Scientist: The target is an HU family DNA-binding protein from Pseudomonadaceae: MNRAELVERMSALTEQSKAATDLALWAFIESVQEIVADGDKVTLVGFGVFESRTQSARPARIGRNPQTGEDIEVPATPESVLPRFRPGRKFKDQVRAKHG

The starting design is a 73-residue minibinder: GDDSPESKAAKLKKMMKIGAAGFDILQEILEMIAKAGADEMSDKDRKDMEKSKKKISEHFKKLEKKKILKALQ

In silico complex, binder last:
């Protein structure tokens, strides 16, 4: 299912135009991205939480090719902040009920 | 032709109508999510969700205003 198919489904469910529905979906996506980028979280109880998390930096090192034994340079990985979604209990329960 | 004052006014009216409907849809979705989770909300969860709803709603109005201003240029 792509964005256009999602908008069509939402439009049919709400009996609203596709143009208005697409704007609502786009605005929701843009809002979540901006709020999380700012360091806040979006809490939608029963659905889940959109938030950021910090990954630790990893220094550069010399690794080994396990096939040849030759040294290879593994570059540093900087500290980074990444988005994540934490599904709510209701959402997880609904998925488990369908998949056993 | 399509740059006439009358044509610009019609385009703006259409954009505002679509924006108002889009805002209503967004509010309905947020309310439906809140109702679905209401029985299991702590006081903290309720405050967090209300804060999130307000931020999303304010951001929508900001995006709509930006689109309208861009269309007038």
């Amino acid at each position: 299912m792509n964005r256009a198919e999602l908008v069509e489904r939402m439009s049919a469910l709400t009996e609203q135009s596709k143009a208005a529905t697409d704007l609502a979906l786009w605005a929701f996506i843009e809002s979540v991205q901006e709020i999380v980028a700012d360091g806040d979280k979006v809490t939608l109880v029963g659905f889940g939480v959109f938030e950021s998390r910090t990954q630790s930096a990893r220094p550069a090192r010399i690794g080994r090719n396990p096939q040849t034994g030759e040294d290879i340079e593994v570059p540093a990985t900087p500290e980074s902040v990444l988005p994540r979604f934490r599904p709510g209990r209701k959402f997880k329960d609904q998925v488990r009920a369908k998949h056993g | 032709g399509d740059d006439s004052p009358e044509s610009k006014a019609a385009k703006l009216k259409k954009m505002m109508k679509i924006g108002a409907a889009g805002f209503d849809i967004l509010q309905e979705i947020l309310e439906m999510i809140a109702k679905a989770g209401a029985d299991e909300m702590s006081d903290k969860d309720r405050k967090d969700m209300e804060k999130s709803k307000k931020k999303i709603s304010e951001h929508f109005k900001k995006l709509e205003k930006k689109k309208i201003l861009k269309a007038l240029q």

Where do they meet?

Colleague: The binder's two helices lie across a helical stretch of the target, including A20, L23, A27, F28 and S31, and reach the strand and loop at target V42 to V45. Every structure and binding outcome here is computed, with nothing measured in the lab. Each step changes the parent, the best binder so far.

Scientist: The first step is D45T with H59M. Is predicted binding up, down or flat?

Colleague: Up, so this becomes the parent. In the binder's second helix, M59 gives up histidine's hydrogen bond to target E34 but still packs against S31 and E34. T45 only grazes target V45, where aspartate packed. Flexible methionine may fit better, or removing a charge beside valine may help; the pair can't be separated.

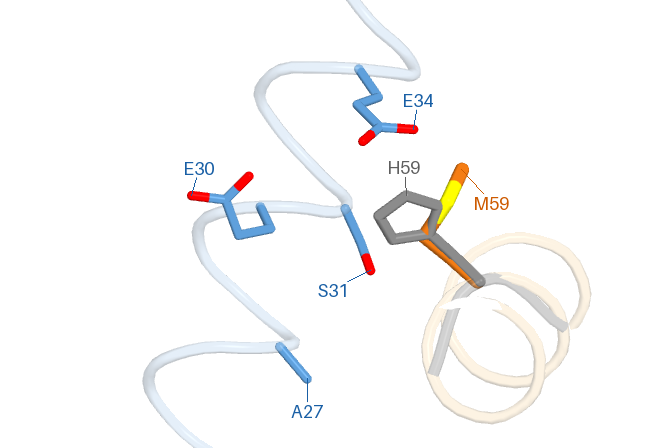
H59M near target A27, E30, S31 and E34, with the old side chain gray, the new one orange and target residues blue. Here and below, any dashes link polar atoms that lie close in one sampled model; the text follows the consensus of the predictions, so the two can differ.

Scientist: Is G22N with F60R likely to hurt the interaction?

Colleague: Yes, badly, and no reliable pose is predicted. In the parent, binder G22 skims target A20 and A24, while F60 rests on target L23 and A27. Asparagine may crowd the first spot, and arginine would bring charge onto a nonpolar patch.

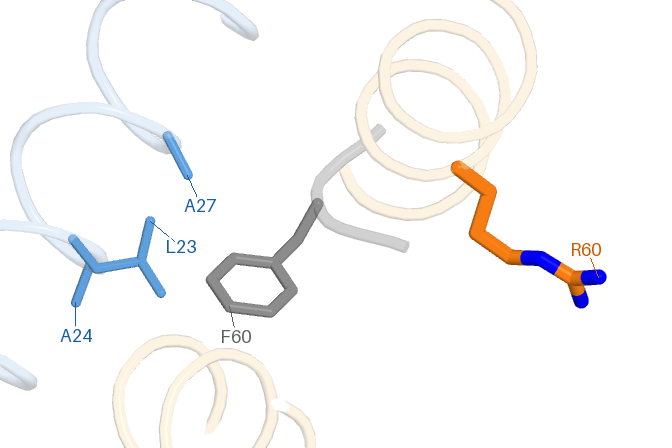
F60R laid onto the parent's pose, near target L23, A24 and A27.

Scientist: What would you expect from D24P with M59E?

Colleague: Weaker binding, probably. Binder E59 keeps target S31 but loses E34, plausibly through repulsion between glutamates. Position 24 makes no lasting contact either way, though proline could distort the first helix, where binder I18 loses target A20.

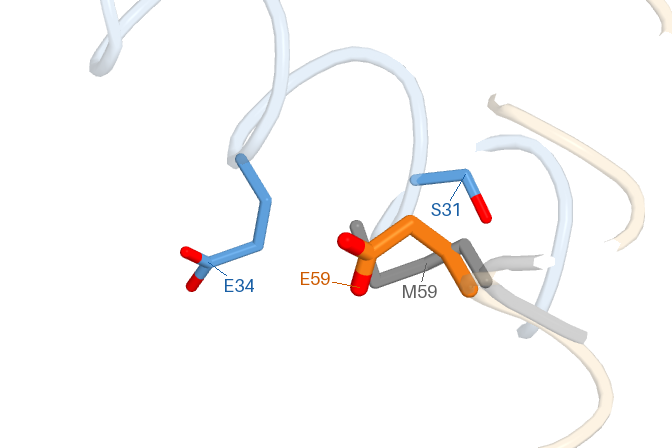
M59E near target S31 and E34.

Scientist: Which way does the prediction go for I56L?

Colleague: Up, and it is carried forward. Isoleucine in the second helix touches target F28 and S31; leucine keeps F28 and reaches V42 instead. Binder L26 loses its own contact with F28, yet the design improves. Leucine branches farther from the backbone, which may suit this hydrophobic spot and the helix itself.

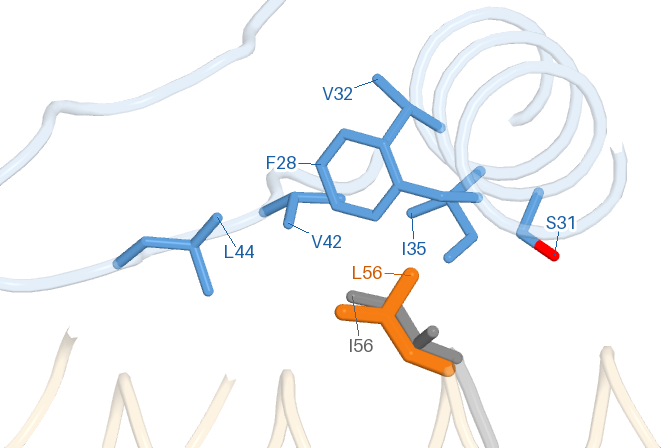
I56L among target F28, S31, V32, I35, V42 and L44.

Scientist: Would I33Y with M41Y hurt?

Colleague: Yes, predicted binding falls sharply, with no trustworthy pose. Binder I33 normally sits against target L44, and M41, in the loop between the helices, against target V45. Rigid aromatic rings may be too bulky there, though either change could be responsible.

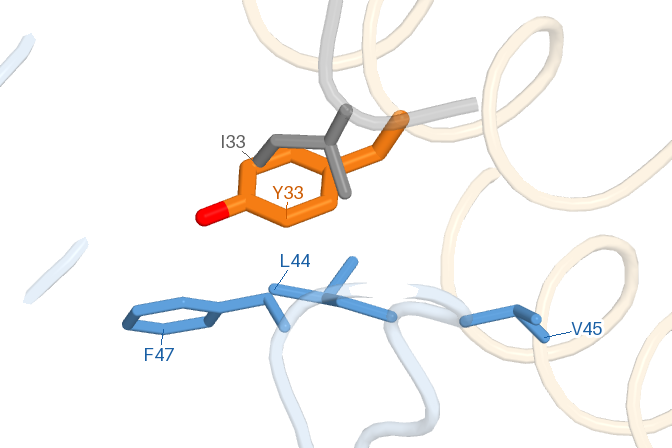
I33Y laid onto the parent's pose, near target L44, V45 and F47.

Scientist: What should I expect from I25V with E28M?

Colleague: Expect stronger binding; this is the new parent. In the first helix, V25 holds the same target residues as isoleucine: Q16, A20, T21 and A24. M28 keeps glutamate's contact with target T14 and adds Q16, and binder I29 now reaches T14 too. That closer nonpolar packing may outweigh losing binder I18's contact with target A20 and binder K51's salt bridge to target D40.

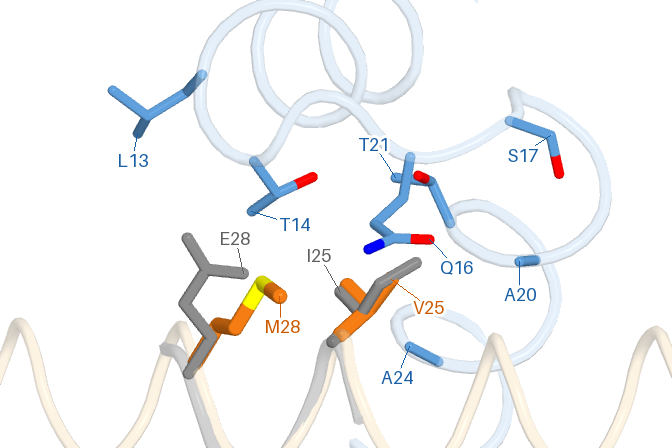
I25V and E28M near target L13, T14, Q16, S17, A20, T21 and A24.

Scientist: Up, down or flat for E31N?

Colleague: Predicted flat, so the parent stays. Neither side chain at this first-helix position has a steady hold on the target, so its charge seems to matter little.

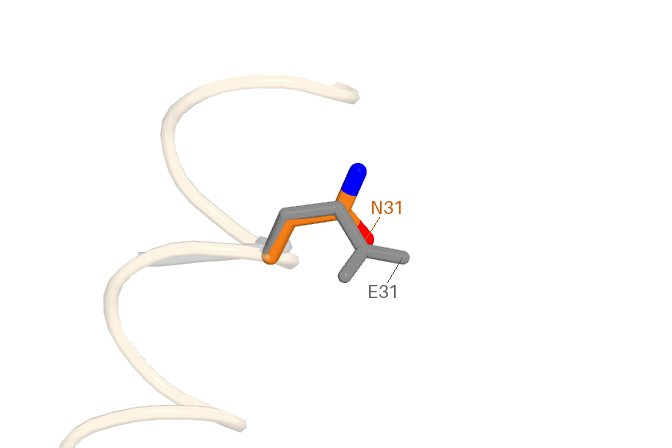
E31N, with no target residue close enough to draw.

Scientist: Is I18D with K66G likely to do harm?

Colleague: Yes, it likely weakens binding. Binder I18 packs against target A19, whereas aspartate only brushes A19, A20 and L23, a nonpolar surface offering its charge no partner. Binder A36 also loses target K90. Position 66 has no stable contact before or after, but glycine could loosen the second helix.

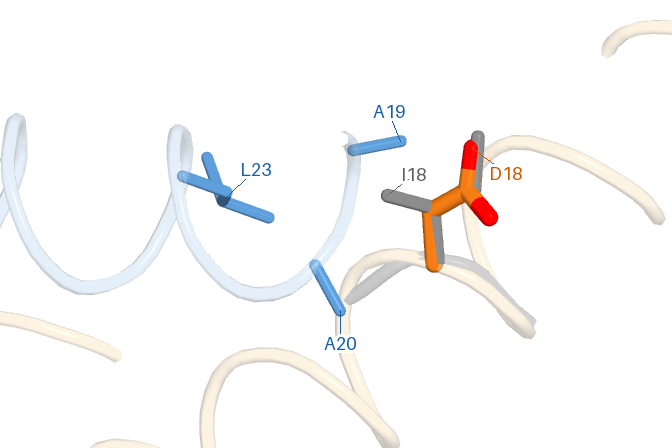
I18D near target A19, A20 and L23.

Scientist: What would you expect with E40I and M59A?

Colleague: Much weaker binding, probably. Binder I40 packs on target V45 and K90 but cannot make glutamate's hydrogen bond to the K90 backbone. A59 reaches only target S31, where methionine covers E34 and I35 too. Binder I29 and A36 lose target T14 and K90, respectively, and a new salt bridge from binder D39 to K90 doesn't compensate. The shortened side chain at 59 is a plausible contributor.

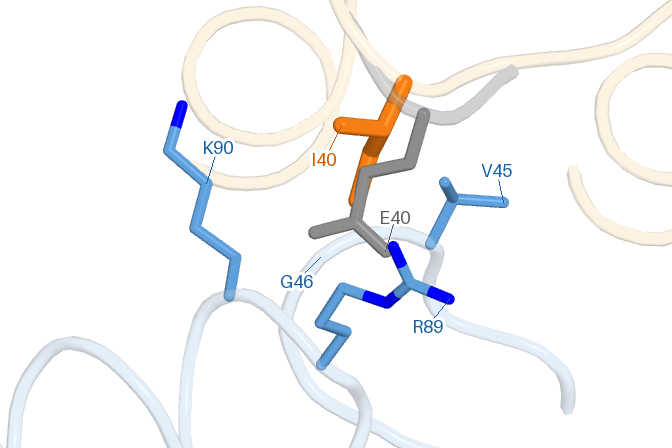
E40I near target V45, G46, R89 and K90.

Scientist: Which way for M28I with E40Q?

Colleague: Flat in the predictions, so neither is kept. Binder I28 covers target T14 and Q16 as methionine does. Q40 loses the backbone hydrogen bond and only grazes target V45, G46, R89 and K90. That bond therefore looks dispensable, unless I28 offsets its loss.

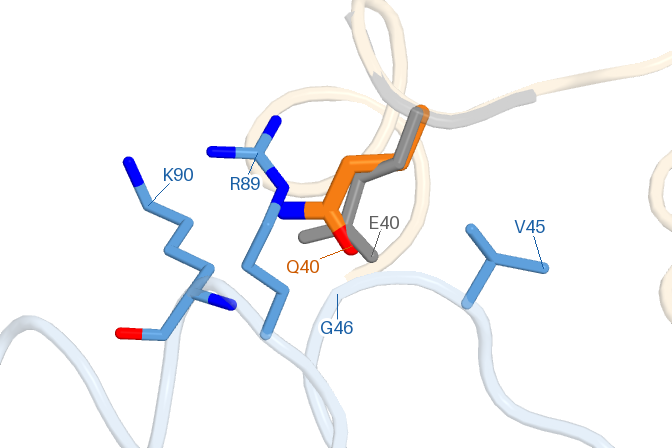
E40Q near target V45, G46, R89 and K90.

Scientist: Does L30I with I33P hurt the interaction?

Colleague: Yes, heavily, by prediction. Binder I30 packs on target L44, which leucine hardly reaches. P33 leaves L44 for target G46 and F47, with a backbone hydrogen bond to K90. Binder L26 and I29 gain target F28, and binder A34 makes a backbone bond to target V45. But binder V25, M28 and I29 lose target A20, Q16 and T14, respectively. Proline may bend the first helix, trading a good grip for poorer contacts.

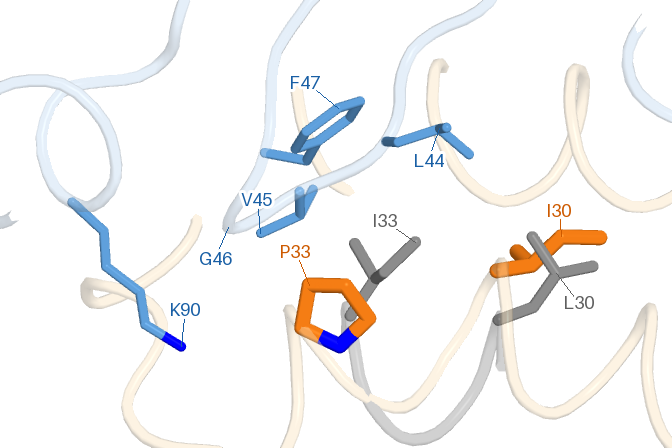
I33P and L30I near target L44, V45, G46, F47 and K90.

Scientist: What do you expect from A21T with S52N?

Colleague: Expect far weaker binding, with no dependable pose. Binder A21 lightly touches target Q16 and A20. Binder S52 tucks against target V42 and T43 and hydrogen bonds to the T43 backbone. Both replacements are larger, so crowding at either position is plausible.

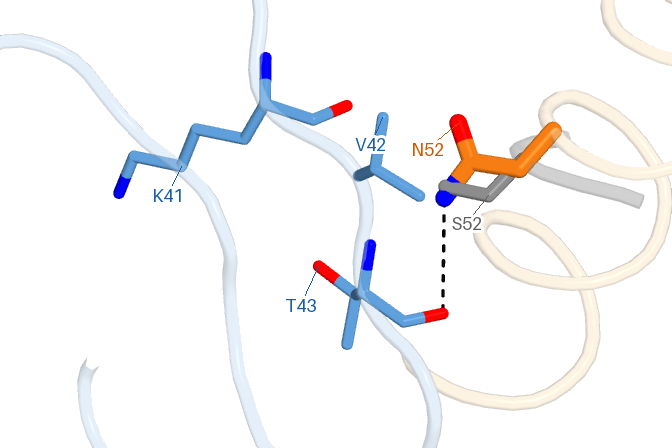
S52N laid onto the parent's pose, near target K41, V42 and T43.

Scientist: Up, down or flat with K13A?

Colleague: Computed binding is flat, and the parent stands. Neither lysine nor alanine at this first-helix position engages the target consistently, so there seems little to lose or gain.

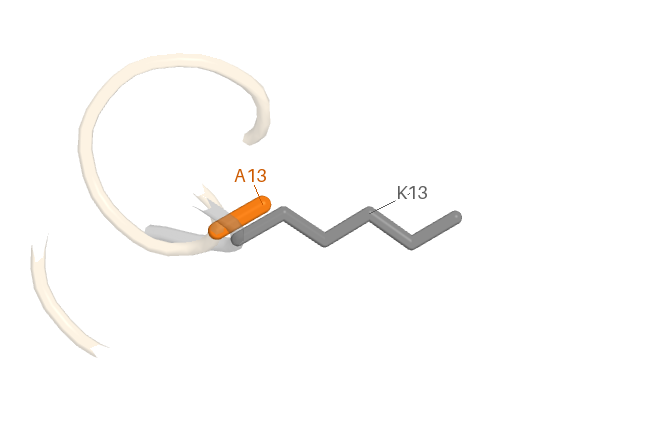
K13A, with no target residue near enough to show.

Scientist: Would K51Q with K67L be harmful?

Colleague: No, the interaction probably stays the same, and the parent is unchanged. By now binder K51 only grazes target D40, and glutamine has no steady contact. L67 leans on target W26 just as lysine does, perhaps because either offers carbon atoms to the ring.

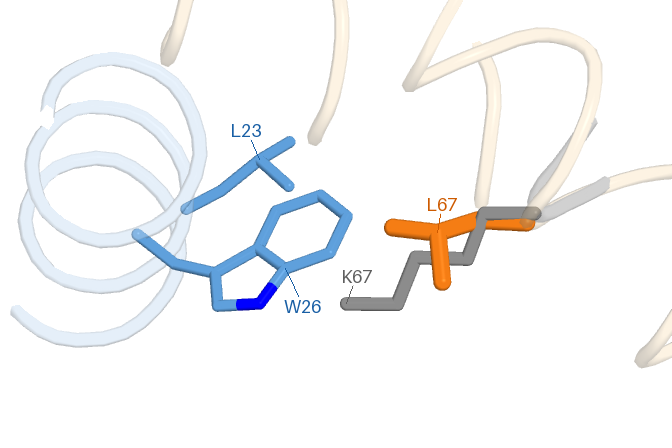
K67L near target L23 and W26.

Scientist: What would E40K with S52T do?

Colleague: Likely weaken binding. Binder T52 preserves serine's packing and backbone hydrogen bond, and binder T45 gains target V45. Binder K40, however, loses target V45 and K90, possibly repelled by the positive R89 and K90. The contacts point toward position 40, but don't clear threonine.

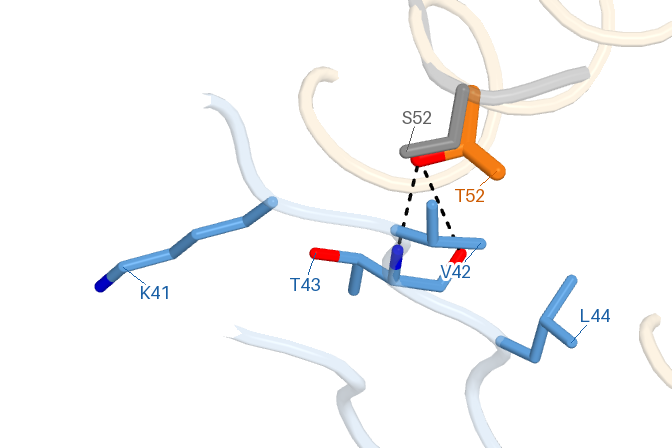
S52T near target K41, V42, T43 and L44.

Scientist: Which direction for I29K with M49S?

Colleague: Far down in the prediction, and the pose shifts. Binder K29 swaps packing on target M10 and T14 for a hydrogen bond to the L13 backbone. S49 only skims target T43 and V45, where methionine covers L44 and V45. Binder M15 and M16 move onto the target's helix while binder I18 and V25 lose contacts there. Removing hydrophobic anchors from both helices probably lets the binder slide.

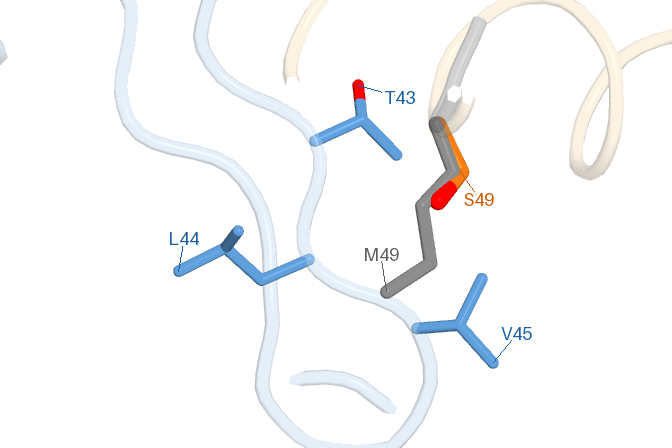
M49S near target T43, L44 and V45.

Scientist: Is S52W with L56Y likely to hurt?

Colleague: Yes, severely; the prediction finds no convincing pose. Binder S52 fits close against the target's strand, and L56 against target F28. Large rings a helical turn apart probably overfill that space, and tryptophan would be unlikely to reproduce serine's hydrogen bond.

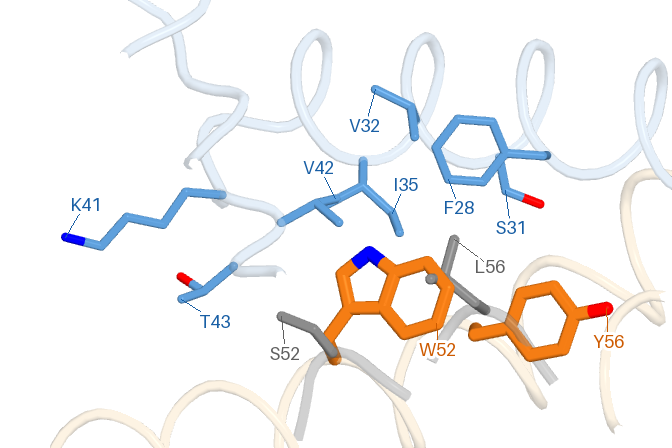
S52W and L56Y laid onto the parent's pose, near target F28, S31, V32, I35, K41, V42 and T43.

Scientist: Which design comes out best overall?

Colleague: The one carrying I25V, E28M, D45T, I56L and H59M. Its predicted binding is far better than the start's, and its modelled interface is confident. Its sequence is: GDDSPESKAAKLKKMMKIGAAGFDVLQMILEMIAKAGADEMSDKTRKDMEKSKKKLSEMFKKLEKKKILKALQ

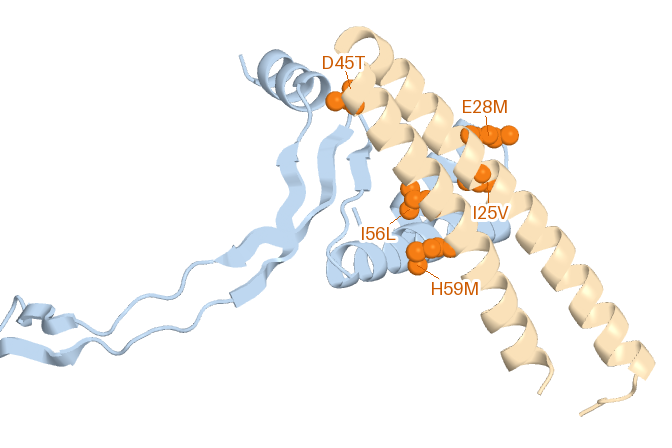
The final complex, target pale blue and binder pale orange, with side chains that differ from the start as orange spheres.

Scientist: So what does this target want from a binder?

Colleague: The predictions favor mostly nonpolar side chains of the right size. On the binder's first helix, that means I18 at target A19, V25 by target A20 and A24, methionine or isoleucine at 28, and I29 at target M10 and T14. Binder I33, M41 and M49 cover target L44 and V45. On the second helix, L56 meets target F28, M59 spans target S31 to I35, and F60 and L63 cover target L23, W26 and A27.

Among polar contacts, they favor a small serine at binder 52 bonding to the target T43 backbone, and glutamate or glutamine at binder 40. Binder D48 and K62 form salt bridges to target K41 and E34, though neither is varied. Binder positions 13, 31, 51 and 67 look tolerant.

They disfavor charges on nonpolar patches, like charges facing each other, proline within the first helix, added bulk at close contacts and shortened hydrophobic anchors. Those warnings come from paired changes, so they are inferences; only I56L shows a predicted gain on its own.